Researcher: The target is a bacterial LAGLIDADG homing endonuclease domain-containing protein, and the binder is a nanobody. Both are numbered sequentially, without an antibody numbering scheme.

Target: MLLRGYKFTVGMCLADSEKIRIVAKLTDDIGDVLPYLNATFRGCVYNHNEQVLTLKKDGRQITFRPKEIAITKLENENKARKILDWLKNLINKTYDNRENIKPKLDSWLILTPLSLSGSLPGEGL

Starting binder: EVQLVESGGGLVQAGGSLRLSCAASGFTVSEYQMTWYRQAPGKEREWVAAIPLKIPPIYADSVKGRFTISRDNSKNTVYLQMNSLKPEDTAVYYCNVDILDDDIGGAEYWGQGTQVTVSS

The predicted pose of the binder on its target:
């Protein structure tokens, strides 16, 4: 099990005072899992250089960093816990299977242009 | 309501083939990674194969070259084609999906499973 736990703090969404935003500090570094998570979802964008994965779904944004997950436009803390617990399980399952997907993801990273902060390092693709 | 229903299991001789189906409802199979697991009696459930969205299908080493996972979007169904079956493939096979749902936040769903028995 890679990710054991988290603690989050609550703030207000800048654009919607009826919604909350959370920042969860993680007990473990998930940076190495982020490229694999990018393969799992539609609507993901991965910045390899900063190790930031951004997922946008149904108007909500989830931002993953090595030690942090931020979620916007949440209805309440109970929703935050449900999403974070679900993400924790997904991260751990993805980590457990990393050896099976690593060769394909490495090939995908070489051939797929970065949609954020520029080209993949090195060869000038 | 999200529901997964596996079918296509049965008794087959070693070396034979079966095609498992996972019929999905309540979501669109082309929008999520779909996964097959299996569980033999007295053993822990093991990951078998997945069909992600952005990379080709991935397989456990024990089934590579023999099993193929695929989607049929028109039937909202995922398949596991199992060729060159061995007695050690005997298990209950489960379909699985992780869905991010606005109403409940996020959820994991499992089918009830379909039995595959490979005789020597």
């Amino acid at each position: 099990m890679l990710l054991r736990g988290y603690k989050f703090t609550v703030g207000m969404c800048l654009a919607d005072s009826e919604k909350i935003r959370i920042v969860a500090k993680l007990t473990d570094d998930i940076g190495d899992v982020l490229p694999y998570l990018n393969a799992t979802f539609r609507g993901c964008v991965y910045n390899h250089n900063e190790q930031v994965l951004t997922l946008k779904k149904d108007g909500r944004q989830i931002t993953f960093r090595p030690k942090e997950i931020a979620i916007t436009k949440l209805e309440n803390e109970n929703k935050a816990r449900k999403i974070l617990d679900w993400l924790k399980n997904l991260i751990n399952k993805t980590y457990d299977n990393r050896e099976n997907i690593k060769p394909k993801l490495d090939s995908w990273l070489i051939l797929t242009p970065l949609s954020l902060s520029g080209s993949l390092p090195g060869e000038g693709l | 309501e999200v529901q997964l229903v596996e079918s296509g299991g049965g008794l087959v001789q070693a070396g034979g083939s079966l095609r498992l189906s996972c019929a999905a409802s309540g979501f669109t199979v082309s929008e999520y990674q779909m996964t097959w697991y299996r569980q033999a009696p007295g053993k822990e459930r093991e990951w078998v194969a997945a069909i992600p969205l952005k990379i080709p299908p991935i397989y456990a080493d024990s089934v590579k070259g023999r099993f193929t996972i695929s989607r049929d979007n028109s039937k909202n169904t995922v398949y596991l084609q199992m060729n060159s079956l061995k007695p050690e493939d005997t298990a209950v096979y489960y379909c699985n999906v992780d869905i991010l749902d606005d109403d409940i936040g996020g959820a994991e769903y499992w089918g009830q499973g379909t039995q595959v028995t490979v005789s020597s």

How does it sit?

Modeller: All structures and binding outcomes here are computed, with nothing made or measured. CDR1 and CDR2 meet the target's Asn38 to Cys44 stretch, and CDR2 also reaches target Ile101 and Lys104. CDR3 lies against the helix bearing target Trp86, Leu90 and Lys93. Each step makes replacements in the incumbent, the best design so far.

Researcher: Take I99V/L100G/E108Q. Ile99 grazes target Trp86, Leu100 rests on target Lys57, Ile83 and Trp86, and Glu108 forms a salt bridge with target Lys93.

Modeller: It ranks far lower, with no reliable pose. Removing both a hydrophobic side chain and a charge pair may undermine CDR3.

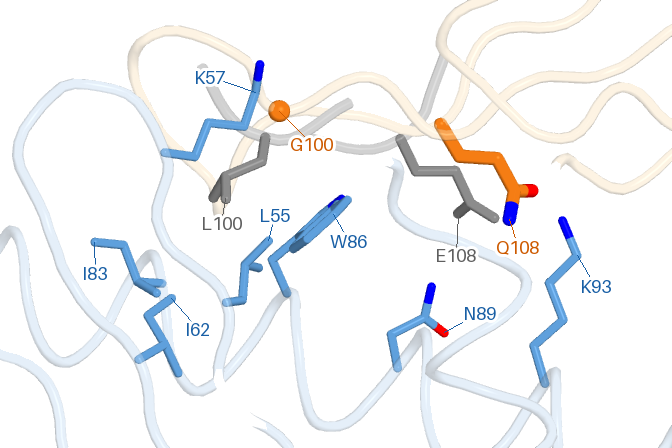
L100G and E108Q near target Trp86 and Lys93, with old side chains gray, new ones orange and target residues blue. Only one of the repeated predictions is pictured each time, with dashes for its possible hydrogen bonds; the text follows the consensus of the predictions, so the two can differ.

Researcher: What about I58K alone? Ile58 lies against target Ile101 and Lys104.

Modeller: That is predicted to be neutral. The lysine only skims target Asn97 and Asn100, and small gains elsewhere may offset the lost packing.

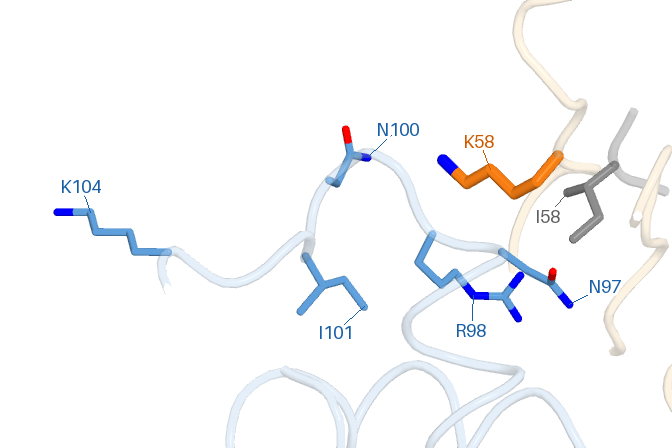
I58K beside target Asn100, Ile101 and Lys104.

Researcher: And L53A/I58F/A107G? Leu53 covers target Thr40 to Arg42 and shares a backbone hydrogen bond with target Ala39. Ile58 is as before, and Ala107's backbone bonds to target Trp86.

Modeller: This comes out ahead in the prediction and becomes the incumbent. Ala53 contacts target Phe41 and Arg42, Phe58 meets target Asn100 and Ile101, and Gly107 keeps its bond. Binder Glu31 and Gln33 gain backbone bonds to target Arg42 and Thr40. Perhaps the smaller alanine lets CDR1 settle closer, though its effect is not isolated.

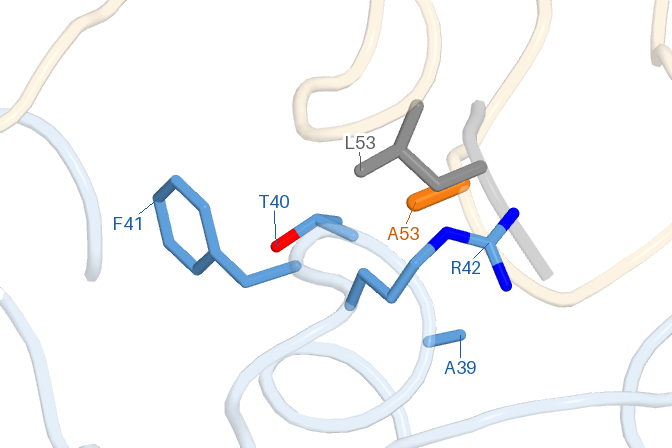
L53A against target Ala39 to Arg42.

Researcher: How does E31W/F58K fare? Glu31 has that backbone bond to target Arg42, and Phe58 sits on target Asn100 and Ile101.

Modeller: It ranks lower. Trp31 keeps the bond and adds packing on target Arg42, Gly43 and Lys57, but Lys58 finds no lasting partner, and binder Ala53 and Lys54 each lose a hydrogen bond. The CDR2 losses may outweigh the gain.

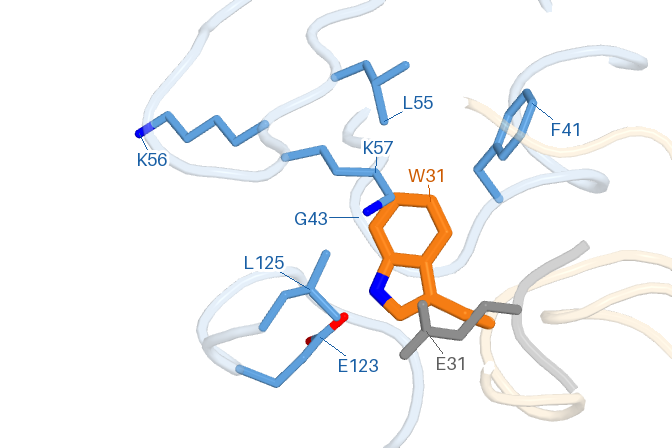
E31W near target Phe41, Gly43 and Lys57.

Researcher: Consider K54R/D98E/I99L. Lys54 hydrogen-bonds to the backbone of target Asn38, Phe41 and Cys44. Asp98 touches target Trp86 and Leu90 and pairs with target Lys93, while Ile99 brushes Trp86.

Modeller: The set is predicted to be strongly deleterious, and no convincing complex emerges. Charges are conserved, so side-chain length and shape may matter here.

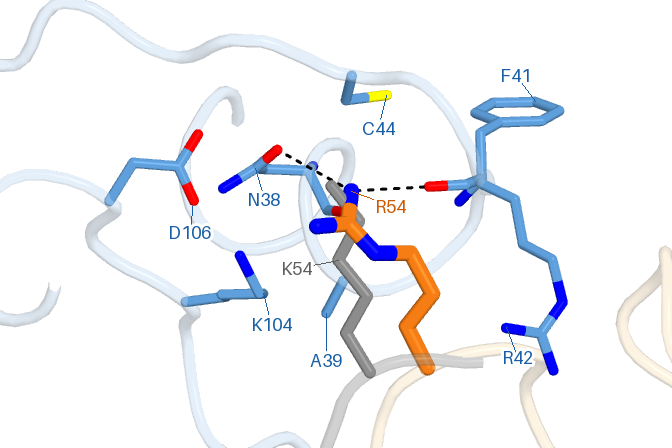
K54R among target Asn38, Phe41 and Cys44.

Researcher: What of Y32Q/Q33Y/D103E? Tyr32 leans on target Phe41, Gln33 packs and backbone-bonds with target Thr40, and Asp103 just reaches target Lys79.

Modeller: It falls far behind in the prediction, without a dependable pose. Losing the aromatic contact or crowding target Thr40 could be responsible.

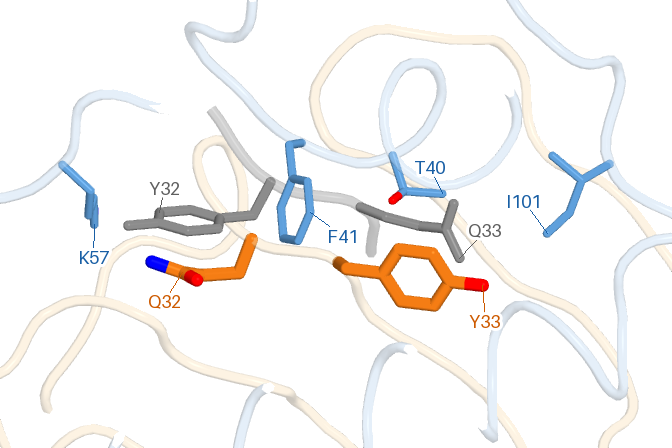
Q33Y and Y32Q near target Thr40 and Phe41.

Researcher: And Y32D/A53L/K54R? Tyr32 and Ala53 both touch target Phe41, Ala53 also meets target Arg42, and Lys54 has its hydrogen-bond network.

Modeller: That ranks lower. Asp32 loses contact, Leu53 touches only target Arg42, and Arg54 retains bonds only to target Asn38 and Ala39. Three CDR1 backbone bonds also vanish. Arginine's broad, flat tip may fit poorly where lysine's compact amine reaches several backbone oxygens.

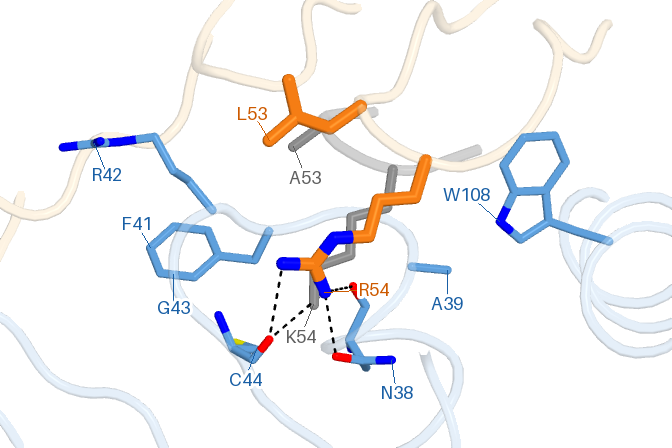
K54R and A53L beside target Asn38, Ala39 and Arg42.

Researcher: Take S30R/K54T/L100F. Ser30's backbone bonds to target Arg42, Lys54 is as before, and Leu100 contacts target Lys57, Ile62 and Trp86.

Modeller: It comes out far behind in the prediction, its placement uncertain. Threonine is probably too short to replace lysine's bonds, and Arg30 may repel target Arg42.

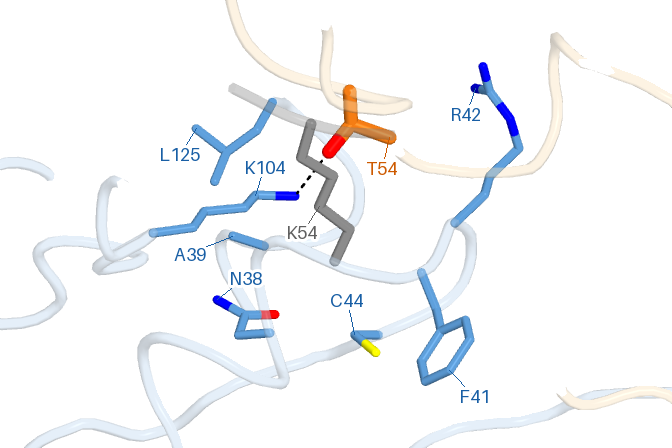
K54T near target Asn38, Phe41 and Cys44.

Researcher: How about E31W/F58I/I104D? Glu31 backbone-bonds to target Arg42, Phe58 rests on target Asn100 and Ile101, and Ile104 grazes target Lys79 and Lys82.

Modeller: This is predicted to be beneficial, and all three carry forward. Trp31 spreads over target Phe41, Arg42, Gly43, Leu55 and Lys57. Ile58 holds target Ile101, Asp104 stays near target Lys82, and binder Asp101 gains a salt bridge to target Arg60. The broad ring and added negative charge plausibly suit this basic surface. Since E31W also appears in a losing step, its companions seem to matter.

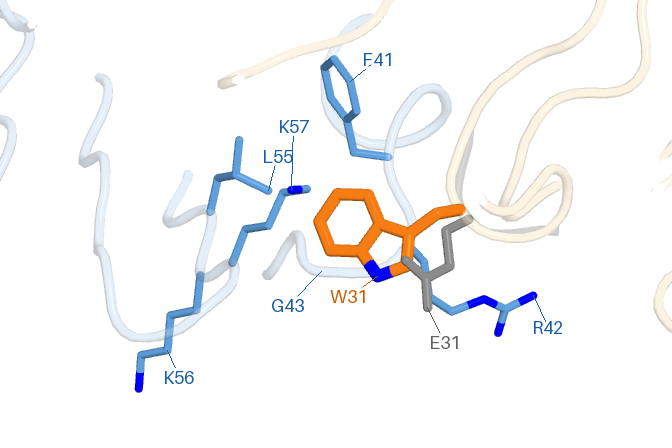
E31W with target Phe41, Arg42, Leu55 and Lys57.

Researcher: What does I55T/I58K do? Ile55 touches target Ala39, Trp108 and Leu120, and Ile58 touches target Ile101.

Modeller: The pair ranks higher and is kept. Thr55 hydrogen-bonds to the backbone of target Lys102. Lys58 bonds to that of target Glu99 and lies along target Asn100 and Ile101. Both apparently satisfy exposed backbone groups, which isoleucine's side chain cannot. Lys58 brings no gain in earlier steps, so its value may depend on its neighbors.

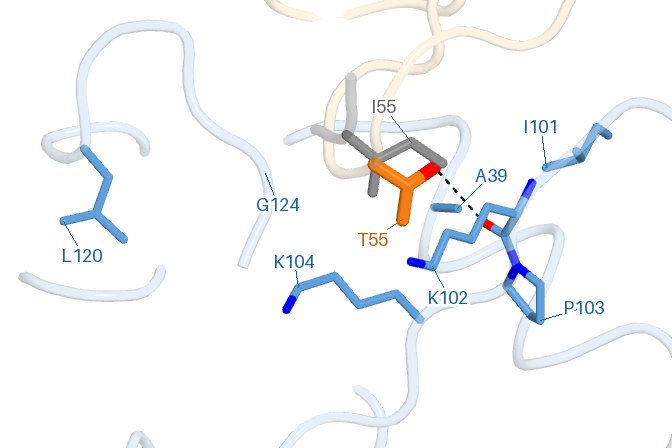
I55T beside target Ala39, Lys102 and Lys104.

Researcher: Consider P52L/D98V/L100Y. Pro52 skims target Ala39 and Ile101, Asp98 pairs with target Lys93, and Leu100 sits on target Leu55 and Ile62.

Modeller: It is predicted to be highly deleterious, leaving no trustworthy pose. Valine cannot form the salt bridge, and the larger residues may crowd the interface.

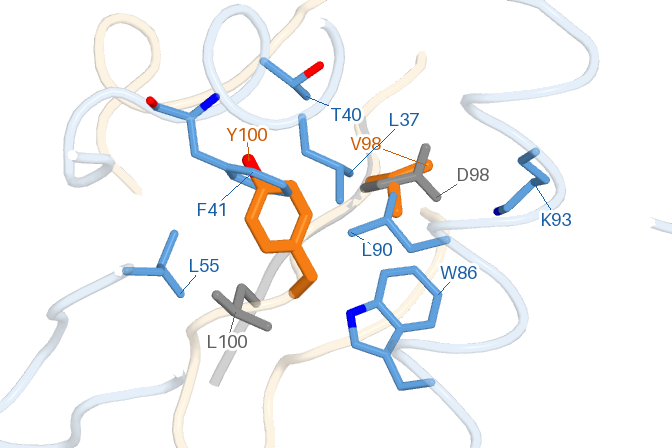
L100Y and D98V, laid onto the earlier design's pose, near target Leu55, Trp86 and Lys93.

Researcher: And D102P/D104N/G107P? Asp102's backbone bonds to target Lys79, Asp104 lightly touches target Lys79 and Lys82, and Gly107 brushes target Trp86.

Modeller: That ranks far lower, with no settled binding mode. Two prolines could distort CDR3, which also gives up two negative charges.

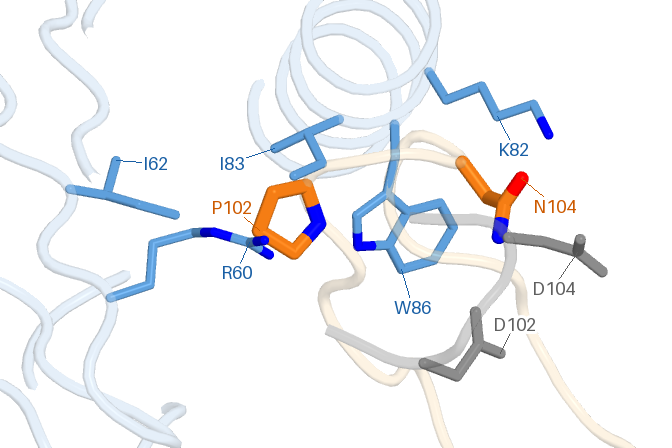
D102P and D104N, laid onto the earlier design's pose, near target Arg60 and Lys82.

Researcher: What about D104N/G106K? Asp104 is by those same lysines, and Gly106 just meets target Trp86.

Modeller: It lands far behind in the prediction. Asn104 loses contact, Lys106 only grazes target Trp86, and binder Ser30, Trp31 and Lys54 each shed an interaction. The slight local contacts don't explain so large a drop, but a less negative loop may suit this basic patch poorly.

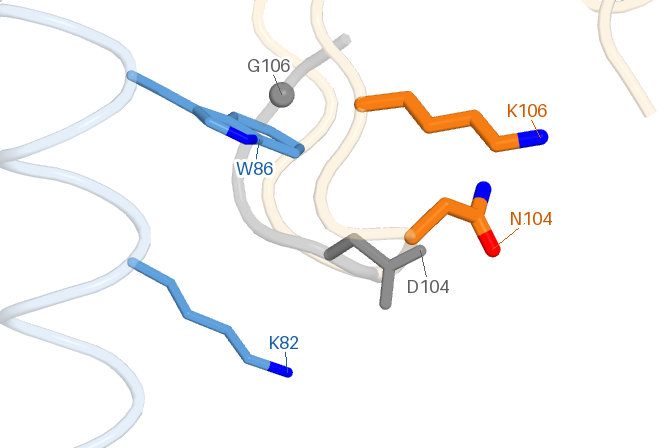
D104N and G106K near target Lys82 and Trp86.

Researcher: Take Q33M alone. Gln33 packs on target Thr40 and shares a backbone bond with it.

Modeller: It ranks far higher and becomes the incumbent. Met33 keeps both contacts and reaches target Ile101, while binder Ala53 gains a backbone bond to target Thr40. A flexible, nonpolar chain likely fills the space between those target residues better than an amide does.

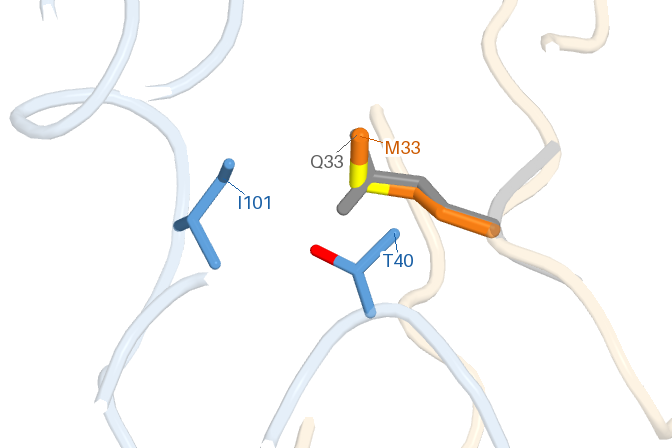
Q33M with target Thr40 and Ile101.

Researcher: How does Y32R/T55L/E108Y fare? Tyr32 lies on target Phe41, Thr55 bonds to target Lys102, and Glu108 pairs with target Lys93.

Modeller: The prediction puts it far behind, with no credible pose. An aromatic contact, a hydroxyl and a charge pair go together, so any of them could matter.

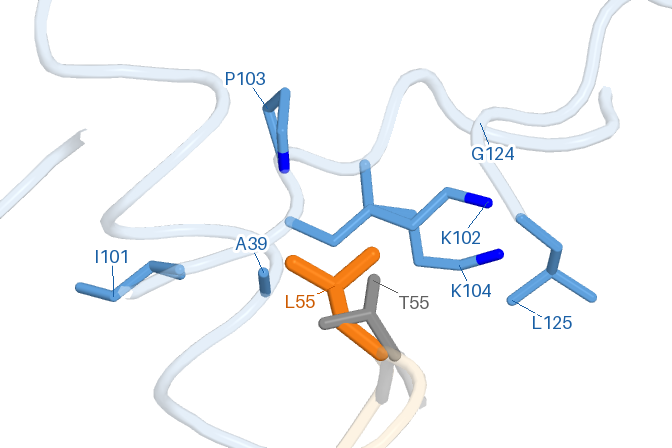
T55L, laid onto the earlier design's pose, near target Ala39, Lys102 and Lys104.

Researcher: And T28P? Thr28 has no persistent contact with the target.

Modeller: It ranks about level, so the incumbent stays. Proline makes no contact either, which probably explains the tolerance.

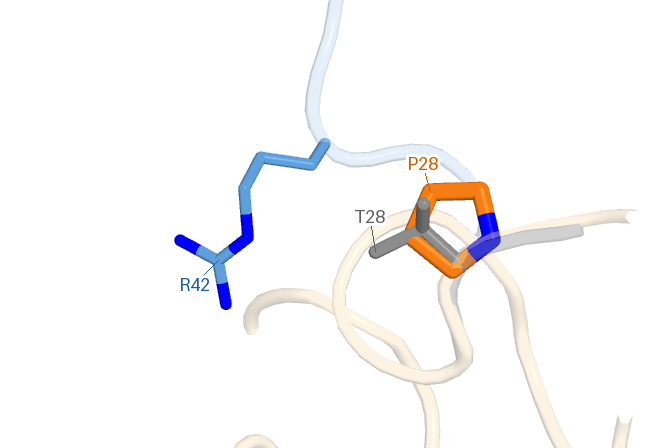
T28P with target Arg42.

Researcher: What of A50L/G107K? Ala50 skims target Asn100, and Gly107 skims target Trp86.

Modeller: This is predicted to be neutral and is not kept. Leu50 packs on target Asn100 and Ile101, but binder Lys58 loses Ile101, so the packing may merely change hands. Lys107 remains peripheral.

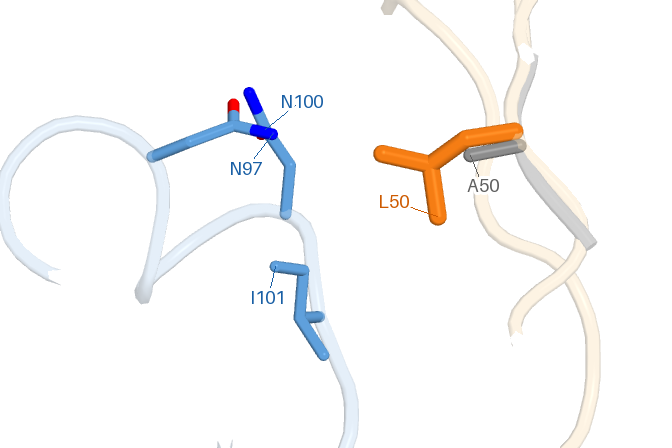
A50L beside target Asn97, Asn100 and Ile101.

Researcher: Consider W31L/G105L. Trp31 covers target Phe41 to Gly43, Leu55 and Lys57, while Gly105 lightly touches the target's Trp86 helix.

Modeller: It comes out behind in the prediction. Leu31 retains only target Arg42, and Leu105 has no stable contact. Leucine seems too small to cover the tryptophan's patch, though G105L may contribute.

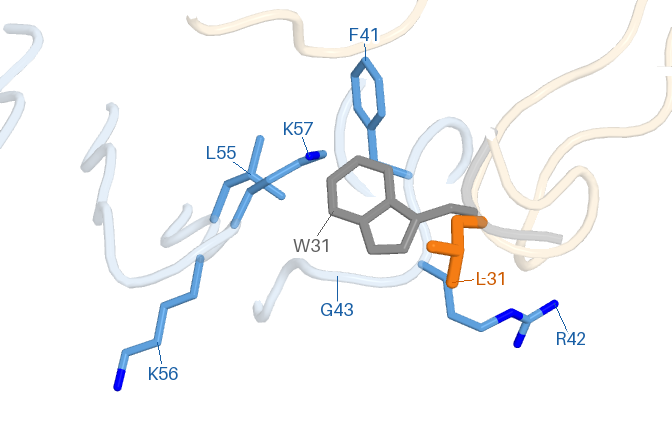
W31L near target Phe41, Arg42, Leu55 and Lys57.

Researcher: Which design is best overall?

Modeller: The one carrying E31W/Q33M/L53A/I55T/I58K/I104D/A107G. It ranks far higher than the start, with a confidently predicted interface.

Final binder: EVQLVESGGGLVQAGGSLRLSCAASGFTVSWYMMTWYRQAPGKEREWVAAIPAKTPPKYADSVKGRFTISRDNSKNTVYLQMNSLKPEDTAVYYCNVDILDDDDGGGEYWGQGTQVTVSS

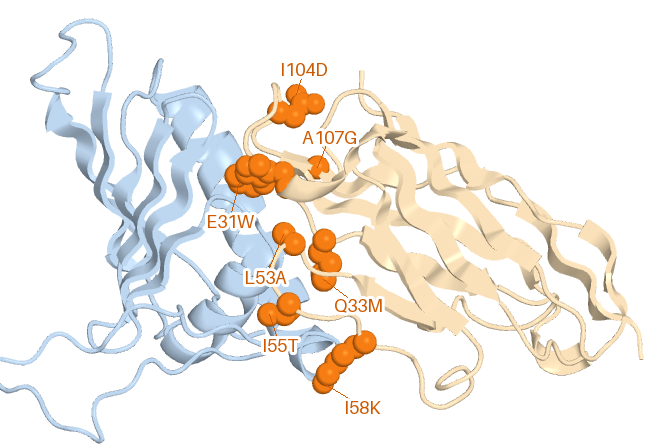
The final complex, with the target pale blue, the binder pale orange and side chains that differ from the start as orange spheres.

Researcher: What does this target want from a binder?

Modeller: The predictions favor backbone pairing with target Ala39, Thr40 and Arg42, supported in the binder by aromatics at 31 and 32, methionine at 33, a small residue at 53 and lysine at 54. Binder Thr55 and Lys58 together supply hydrogen bonds to the target's Glu99 to Lys102 backbone. In CDR3, they favor leucine at 100 against target Phe41, Leu55 and Leu90, with Asp98 and Glu108 facing target Lys93 and Asp101 facing target Arg60 and Lys79.

They disfavor replacing binder Tyr32, Lys54 or Leu100, stripping acidic residues from CDR3, or stiffening it with prolines. Those warnings rest on combined replacements, and Met33 is the only gain shown in isolation.